# Antibody substitutions against probable N-acetyltransferase 14

The target was probable N-acetyltransferase 14 from Chitinophagaceae.

Target sequence: MELKTITTNTPEYEAMIALRTKVLLDPIGIPRSYINPEKERSDVLIGAYEEDNLIGCCILTAVDENTLQLRQMAVDTVLQQKGIGAAILAFAENIAKERGYKMLMMHARDAVIGFYQKCGYQICGEQFFEVGIGHHKMQKQLS

Starting Fv, numbered sequentially along each chain: VH: QVQLQESGPGLVAPSQSLSITCTVSGFSLTIYGVNWVRQPPGKGLEWLGMIRRKGKTYYNSALKSRLSISKDNSKSQVFLKMNSLHTDDTARYYCARSYRRAFAYWGQGTTVTVSS VL: DIVLTQSPASLSASVGETVTITCRASGNIYMYLAWYQQKQGKSPQLLVYYARWLADGVPSRFSGSGSGTQYSLKINSLQPDDFGSYYCQHLELPYTFGGGTKLEIK

Computed backbone of the complex, before any changes:
Amino acid sequence: MELKTITTNTPEYEAMIALRTKVLLDPIGIPRSYINPEKERSDVLIGAYEEDNLIGCCILTAVDENTLQLRQMAVDTVLQQKGIGAAILAFAENIAKERGYKMLMMHARDAVIGFYQKCGYQICGEQFFEVGIGHHKMQKQLS
Amino acid sequence: QVQLQESGPGLVAPSQSLSITCTVSGFSLTIYGVNWVRQPPGKGLEWLGMIRRKGKTYYNSALKSRLSISKDNSKSQVFLKMNSLHTDDTARYYCARSYRRAFAYWGQGTTVTVSS
Amino acid sequence: DIVLTQSPASLSASVGETVTITCRASGNIYMYLAWYQQKQGKSPQLLVYYARWLADGVPSRFSGSGSGTQYSLKINSLQPDDFGSYYCQHLELPYTFGGGTKLEIK
């Protein structure tokens, strides 16, 4: 498995949109047009690859000078490969540390809170709803 | 350069088994998987199956009971075996490697005729 | 399994014309679609990957488009070298090909 950053307006970004649409948007009835490439141009776009195929991704967006938000975590489970999400998260944490950020946070869907807890994240707020789905804010202090 | 080359028996009798070898160069079977595709005379392309770098196999659902794909990484070879041949299995057989979710590299193909 | 329906099955056109070939999927294929050209007696050659991105060395008069279940390959200013068969392919397991389109030059 290889992890690397992706640039908008590339074939790699097209694959990332396809994976996000399939895993995140389509199951909740949100069209791919919800994704705005212009807004994502300044984000850190991360892909995980196997045999030159994208198998997982996420986005890091600056909240402020100390905090990055991890968004759009999507993992392709069709290939029956485990640990993809944890590997992406570790890579994202390393990028955040290298760039001087002290905190990584996300708005986790309630169904996946356990995954982030196993990776050292803690719930830090009350439940809220985005697109009709229950979420909690979670965060981890980076050394 | 990435290259794939198929070799097979040419002529095979019905009810027998087909064995085709794909020899690859320019890439490692420990890093990339290989796909098998066939094309009956005058007909379209049909995906048969694939083997991934770690050895996991996937097959065309209609043919799965008759197909076996294996490989020898050290010899840079991928093997297709098809049992219980019918005359409808007469085709040109290709191996191919993916790049960016497309078959970017193809062998030249080998023709197999199933006839008495 | 996804079924791909190509149309037309065959097509005749003159040099200099613009032609469009379509590929309709039985379900959403999320841009996991490739286009291939196959000349008589030869192996298929990749033209387009991820529905709209040209493979290396493919002339810019070729273009792919579409999303969801409907995809197209367009050939502007048809050249003599463009005649042959064209196939779309869905690239999520199990992989499937369209039935093909035979393009003949008038």
């Amino acid at each position: 498995m290889e992890l690397k950053t992706i640039t908008t307006n590339t074939p790699e970004y097209e694959a990332m949109i396809a994976l996000r649409t399939k895993v995140l948007l389509d199951p909740i009835g949100i069209p791919r047009s919800y994704i705005n490439p212009e807004k994502e141009r300044s984000d850190v776009l991360i892909g995980a690859y196997e045999e030159d195929n994208l198998i997982g991704c996420c986005i890091l967006t600056a909240v402020d000078e100390n905090t990055l938000q991890l968004r759009q975590m999507a993992v392709d489970t069709v290939l029956q490969q485990k640990g993809i999400g944890a590997a992406i998260l570790a890579f994202a944490e390393n990028i955040a540390k290298e760039r001087g950020y002290k905190m990584l946070m996300m708005h986790a869907r309630d169904a996946v809170i356990g995954f982030y807890q196993k990776c050292g994240y803690q719930i830090c707020g009350e439940q809220f709803f985005e697109v009709g789905i229950g979420h909690h804010k979670m965060q981890k202090q980076l050394s | 350069q990435v290259q794939l080359q198929e070799s097979g028996p040419g002529l095979v009798a019905p009810s027998q088994s087909l064995s085709i070898t794909c020899t690859v160069s320019g890439f490692s079977l420990t890093i990339y998987g290989v796909n098998w595709v066939r094309q009956p005379p005058g007909k379209g392309l049909e995906w048969l199956g694939m083997i991934r770098r770690k050895g996991k196999t996937y097959y065309n659902s209609a043919l799965k009971s008759r197909l076996s794909i294996s490989k020898d990484n050290s010899k840079s070879q991928v093997f297709l075996k098809m049992n219980s041949l019918h005359t409808d299995d007469t085709a040109r057989y290709y191996c191919a490697r993916s790049y960016r979710r497309a078959f970017a590299y193809w062998g030249q193909g080998t023709t197999v005729t199933v006839s008495s | 399994d996804i079924v791909l329906t190509q149309s037309p099955a065959s097509l005749s056109a003159s040099v200099g014309e613009t032609v469009t070939i379509t590929c309709r999927a039985s379900g959403n294929i999320y841009m996991y679609l490739a286009w291939y050209q196959q000349k008589q007696g030869k192996s298929p050659q990749l033209l387009v990957y991820y529905a709209r991105w040209l493979a290396d060395g493919v002339p810019s008069r070729f273009s792919g488009s579409g999303s969801g279940t409907q995809y197209s390959l367009k050939i502007n200013s048809l050249q003599p070298d463009d005649f042959g068969s064209y196939y779309c392919q869905h690239l999520e397991l199990p992989y499937t090909f369209g039935g093909g389109t035979k393009l003949e030059i008038k």

All structures and binding effects were computed predictions, not measurements.

## VH I31L and VL Y50S

VH I31L with VL Y50S reduced predicted binding relative to the starting design. In CDR-L2, VL Tyr50 had rested against target Pro11 and Ala15, whereas serine only grazed target Glu14. VH residue 31 was peripheral as either isoleucine or leucine, so losing the aromatic ring was the likelier cause.

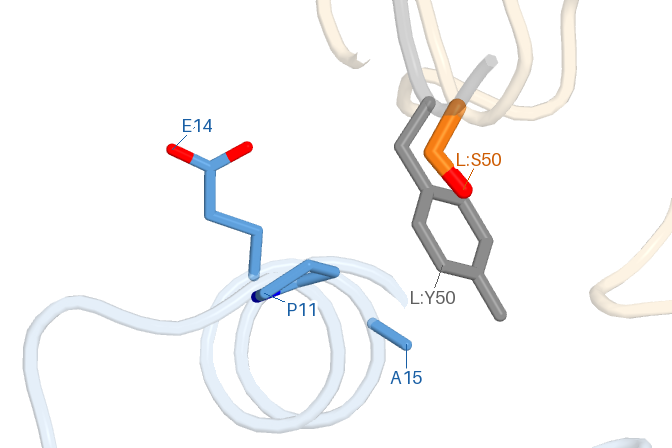
VL Y50S beside target Pro11, Glu14 and Ala15, with the old side chain gray, the new one orange and target residues blue. Here and below, any dashes link polar atoms that lie close in one sampled model; the text counts only contacts that most of the models share.

## VL M31Y/E92W

VL M31Y/E92W left predicted binding essentially unchanged. VL Tyr31 lay against target Glu14 and Arg32, which methionine had hardly reached. VL Trp92 contacted target Leu19 and Lys22 but gave up the salt bridge to that lysine. The added packing may have offset the lost charge pair. Neither substitution was kept.

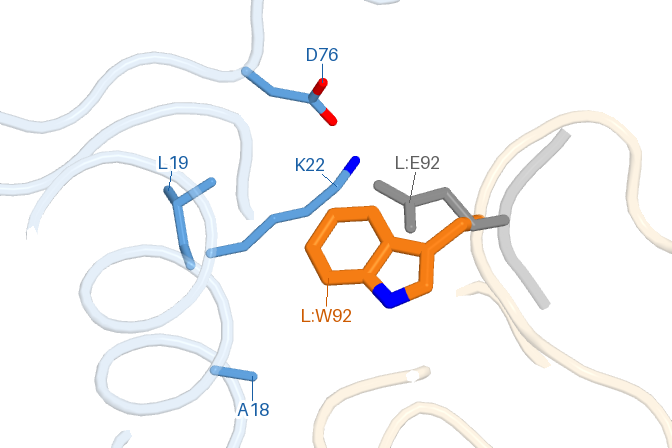
VL E92W with target Ala18, Leu19, Lys22 and Asp76.

## VH R53K/R101L

The VH R53K/R101L mutant ranked lower. VH Lys53 preserved arginine's contacts with target Glu50 and Glu51. In CDR-H3, VH Leu101 still touched target Asn53 but could not form the salt bridge to target Asp76, making it the more plausible source of the loss.

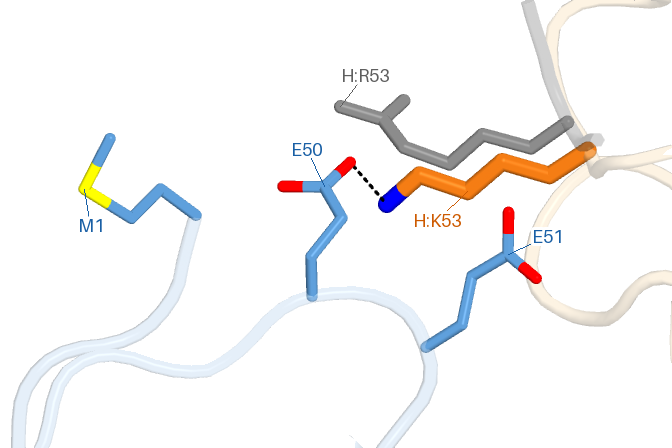
VH R53K near target Met1, Glu50 and Glu51.

## VH R53V and VL R52K

Predicted affinity stayed about level with VH R53V and VL R52K, and the starting sequence remained the working design. VL Lys52 maintained the salt bridge to target Glu14. VH Val53 lost the bridge to target Glu50 but kept its packing and backbone hydrogen bond with target Glu51, suggesting that the charge at this position was dispensable.

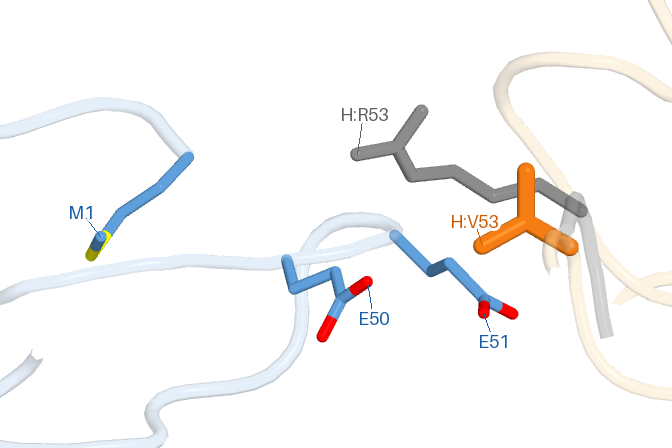
VH R53V near target Met1, Glu50 and Glu51.

## VH R101I and VL Y50E

The modelled interaction became much weaker with VH R101I and VL Y50E. The mutant could not be placed reliably on the target, so its contacts were unknown. Removing the positive partner of target Asp76 may have hurt, as may replacing the ring over target Pro11 and Ala15 with a carboxylate.

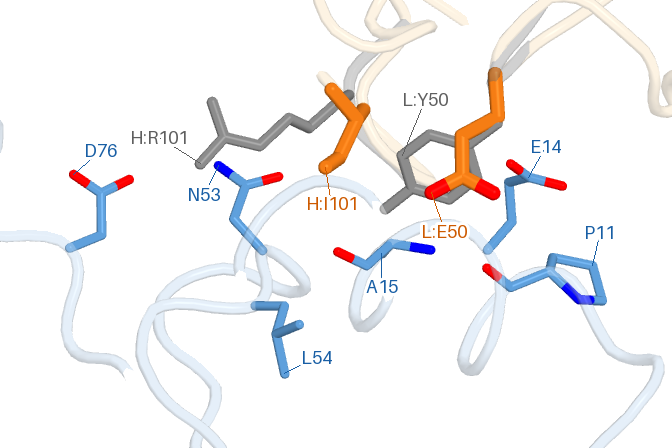
VH R101I and VL Y50E laid onto the earlier design's pose, with target Pro11, Glu14, Ala15, Asn53, Leu54 and Asp76.

## VH Y99F and VL Y30E/R52Y

VH Y99F with VL Y30E/R52Y ranked far lower, and no dependable binding geometry emerged. Previously, VH Tyr99 had touched target Asp52, VL Arg52 had paired with target Glu14, and VL Tyr30 had hydrogen-bonded to target Asp26. A glutamate facing that aspartate could have been repelled, although its effect was not isolated.

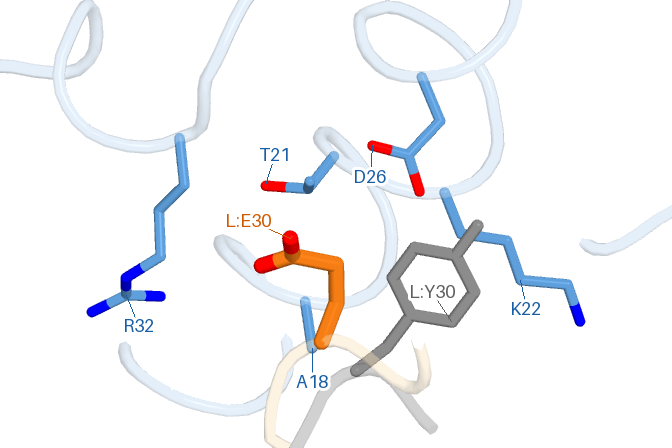
VL Y30E with target Ala18, Thr21, Lys22, Asp26 and Arg32.

## VH R53S/R100H

VH R53S/R100H improved predicted binding and became the working design. In CDR-H2, VH Ser53 exchanged the salt bridge to target Glu50 for an added hydrogen bond to target Glu51. VH His100 lost the bridge to target Glu12 but lay against it and Pro11, while its backbone hydrogen-bonded to target Asp52. The shorter polar side chains may have fitted better, even though VH Tyr32 and Tyr99 lost contacts with that aspartate.

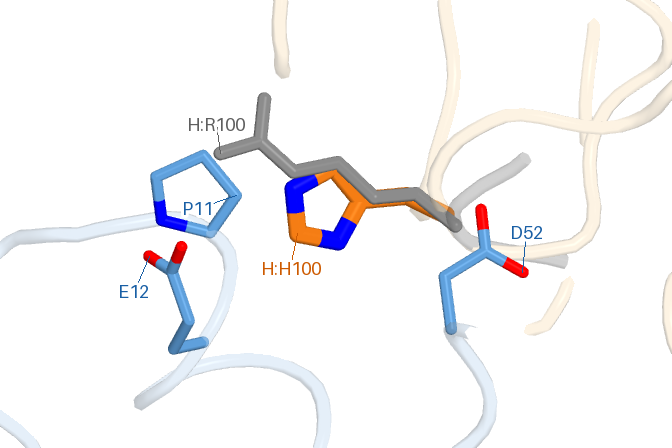
VH R100H beside target Pro11, Glu12 and Asp52.

## VH H100F and VL M31Y/E92D

Against the new working design, VH H100F with VL M31Y/E92D had lower predicted affinity. VH Phe100 kept histidine's packing but lacked the backbone hydrogen bond to target Asp52. VL Asp92 still paired with target Lys22, though close to the negatively charged target Asp76. These changes may have outweighed a new hydrogen bond from VL Tyr31 to target Arg32.

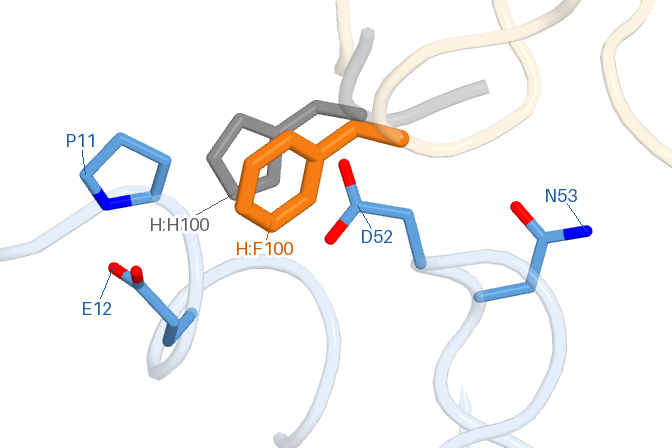
VH H100F with target Pro11, Glu12, Asp52 and Asn53.

## VH I31R/S53Y and VL W53R

Combining VH I31R/S53Y with VL W53R weakened the modelled interaction. VL Trp53 had covered target Asn9, Thr10, Pro11 and Glu14, hydrogen-bonding to the last, while arginine reached only Thr10 and Pro11. VH Tyr53 gained a hydrogen bond to target Glu50, and VH Arg31 stayed peripheral. Loss of the broad indole surface was a plausible explanation.

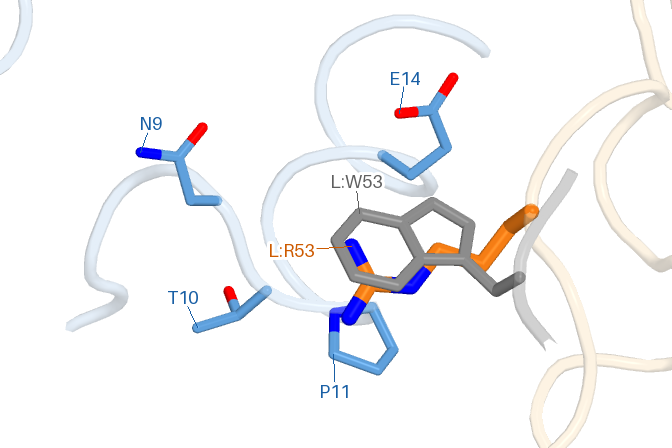
VL W53R beside target Asn9, Thr10, Pro11 and Glu14.

## VH R52E and VL Y30N

Predicted binding was reduced by VH R52E with VL Y30N. VH Arg52 had formed salt bridges with target Glu50 and Glu51, and reversing its charge removed them. VL Asn30 retained the hydrogen bond to target Asp26 but lost tyrosine's contact with target Ala18 and Thr21. Either change could have contributed.

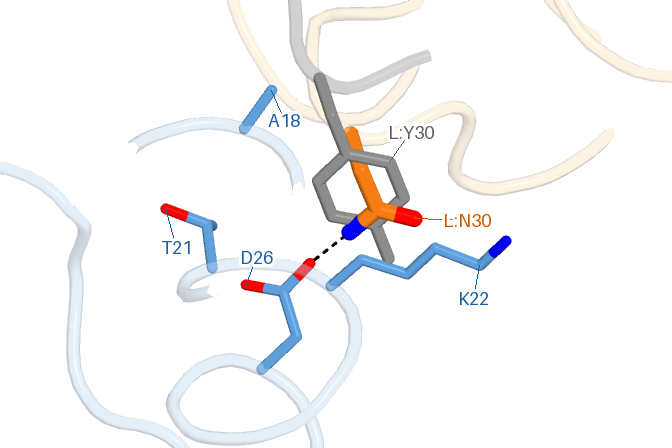
VL Y30N with target Ala18, Thr21, Lys22 and Asp26.

## VH S53V/R101I

VH S53V/R101I gave much lower predicted affinity. VH Val53 lacked the hydroxyl that had bonded to target Glu51. VH Ile101 stayed against target Asn53 but lost arginine's salt bridge to target Asp76 and its hydrogen bond to the target Leu54 backbone. Nonpolar packing alone apparently did not satisfy this polar surface.

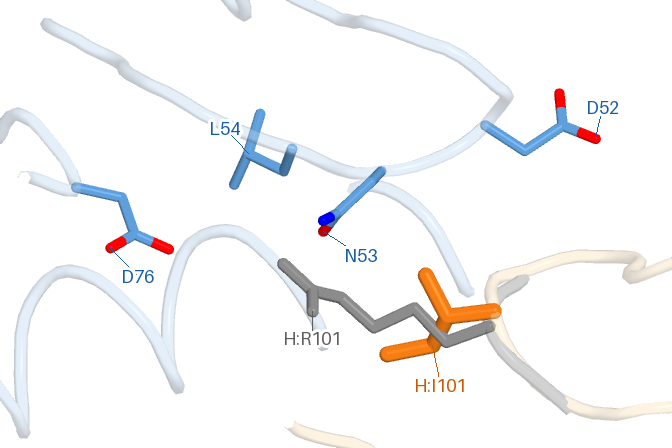
VH R101I near target Asp52, Asn53, Leu54 and Asp76.

## VH I31K and VL M31R/Y95F

The modelled interaction grew stronger with VH I31K and VL M31R/Y95F, and all three were carried forward. Where methionine had made little contact, VL Arg31 formed a salt bridge with target Glu14 and lay along target Arg32 despite their shared charge. VL Trp53 lost its hydrogen bond to the same glutamate. VH Lys31 only brushed target Glu51, and VL residue 95 had no consistent contact before or after, leaving the new bridge as the likeliest, though unproven, contributor.

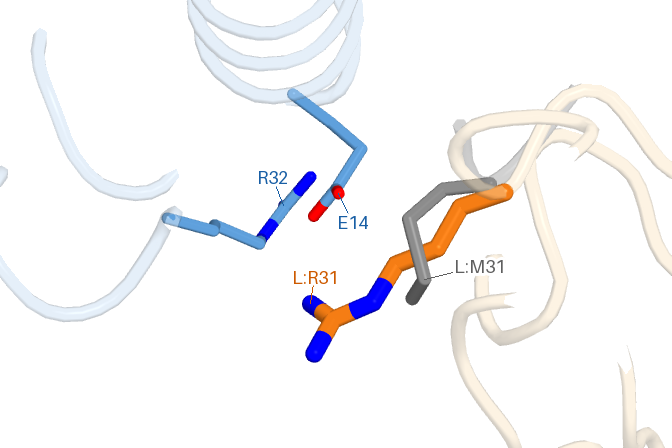
VL M31R beside target Glu14 and Arg32.

## VH H100R and VL Y32L

VH H100R with VL Y32L ranked higher and became the working design. Restoring VH Arg100 recovered the salt bridge to target Glu12, and VL Leu32 preserved the nonpolar contact with target Ala18. Elsewhere, VH Tyr32 regained its hydrogen bond to target Asp52, while VL Arg52 and Trp53 lost contacts with target Glu14. Both directions of the arginine–histidine exchange had now accompanied gains, so neither residue was established as superior.

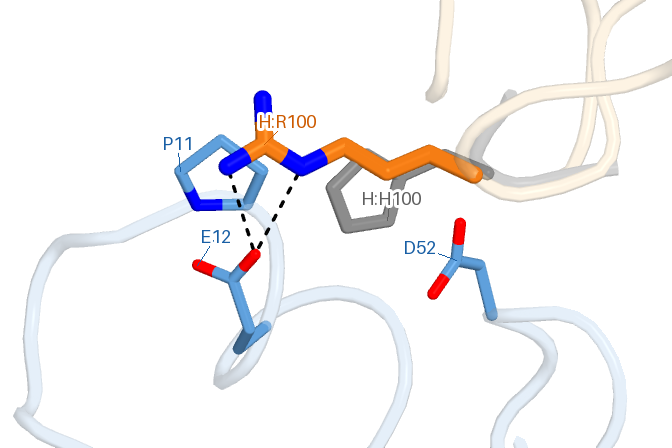
VH H100R beside target Pro11, Glu12 and Asp52.

## VH R52H and VL Y30M

Predicted binding was sharply reduced with VH R52H and VL Y30M. VH His52 offered target Glu51 a hydrogen bond in place of a salt bridge. VL Met30 still covered target Ala18, Thr21 and Lys22 but lost tyrosine's packing and hydrogen bond with target Asp26. Since most packing survived, the polar interactions probably mattered.

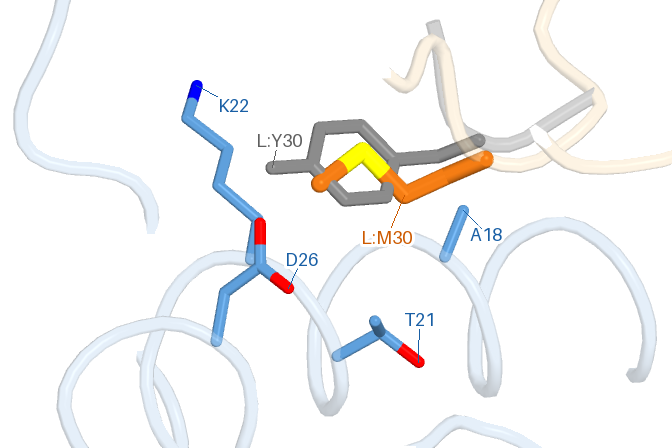
VL Y30M with target Ala18, Thr21, Lys22 and Asp26.

## VH R97K and VL Y30K

The mutant carrying VH R97K and VL Y30K ranked far lower. VL Lys30 kept much of tyrosine's packing and formed a salt bridge with target Asp26. VH Lys97 lost a marginal contact with target Asp52, and VH Tyr32 lost its hydrogen bond to that residue. These modest changes did not readily explain so large a drop.

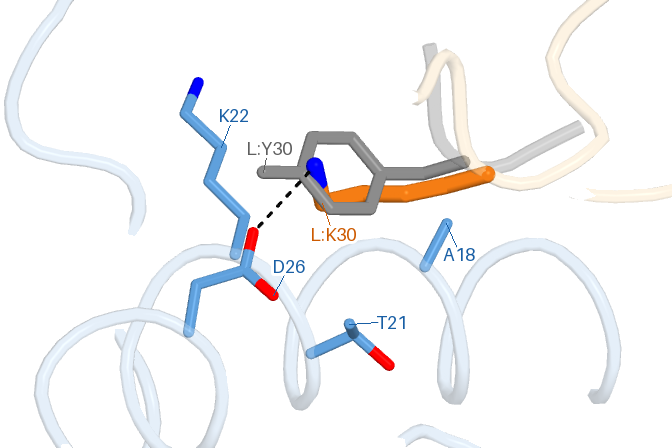
VL Y30K with target Ala18, Thr21, Lys22 and Asp26.

## VH Y99R/R100Y and VL R31Y

VH Y99R/R100Y with VL R31Y made the modelled interaction much weaker. VH Tyr100 and VL Tyr31 still contacted target Pro11 and Arg32, respectively, but the arginines' salt bridges to target Glu12 and Glu14 were gone. VH Arg99 found no lasting partner. A renewed bridge from VL Arg52 to target Glu14 was apparently too little compensation.

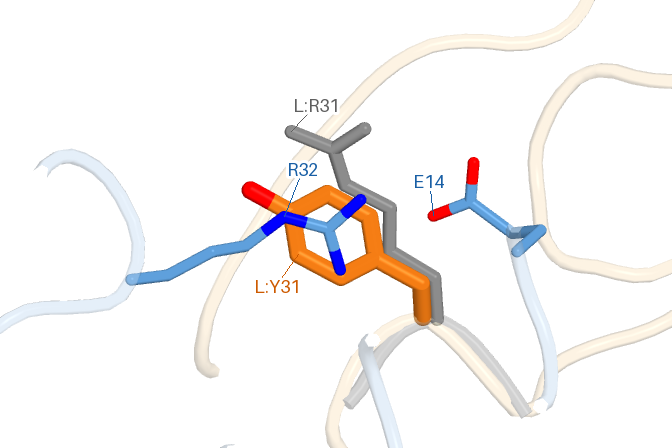
VL R31Y beside target Glu14 and Arg32.

## VH Y58E and VL R31Y/E92L

Predicted affinity was lower with VH Y58E and VL R31Y/E92L. The VL substitutions removed salt bridges to target Glu14 and Lys22, and VH Glu58 lost tyrosine's faint contact with target Val78 and Leu79. VH Arg52 also disengaged from target Glu51. The combined loss of charge pairs probably accounted for the decline.

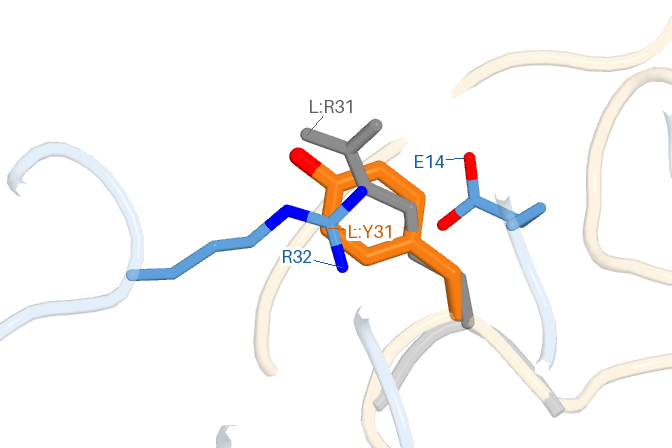
VL R31Y near target Glu14 and Arg32.

## The final design

The best design carried VH I31K/R53S and VL M31R/Y32L/Y95F, with VH residue 100 back at its original arginine. It ranked far higher than the start, and its interface was predicted with confidence.

Final sequence: VH: QVQLQESGPGLVAPSQSLSITCTVSGFSLTKYGVNWVRQPPGKGLEWLGMIRSKGKTYYNSALKSRLSISKDNSKSQVFLKMNSLHTDDTARYYCARSYRRAFAYWGQGTTVTVSS VL: DIVLTQSPASLSASVGETVTITCRASGNIYRLLAWYQQKQGKSPQLLVYYARWLADGVPSRFSGSGSGTQYSLKINSLQPDDFGSYYCQHLELPFTFGGGTKLEIK

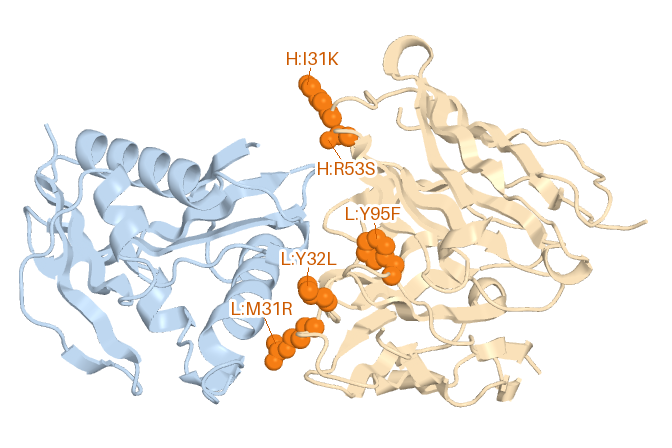
The whole final complex, with the target pale blue, the binder pale orange and side chains that differ from the start as orange spheres.

## What the predictions favored

The predictions favored positive side chains aimed at particular target carboxylates: VH Arg52 at Glu51, VL Arg31 at Glu14 and VH Arg100 at Glu12, where histidine also served. They favored keeping VH Arg101 too. Every mutant with a nonpolar residue there ranked lower, although in the final model this arginine hydrogen-bonded to target Asn53 and Leu54 instead of pairing with Asp76.

Around the target's Glu51–Asp52 loop, the preferred design supplied hydrogen bonds from VH Tyr32, VH Ser53 and the VH Gly33 backbone. Along the target's helical face, it supplied aromatic surface: VL Tyr49, Tyr50 and Trp53 around target Pro11, and VL Tyr30 with its hydroxyl at target Asp26. Leucine sufficed at VL position 32, opposite target Ala18. VL Glu92 paired with target Lys22 but appeared replaceable in one combination.

The changes to avoid were removing the rings at VL positions 30, 50 and 53, giving up the positive charge at VH positions 52 and 101, and placing acids beside target acids. Because every mutant combined substitutions, these preferences for individual positions remained inferences.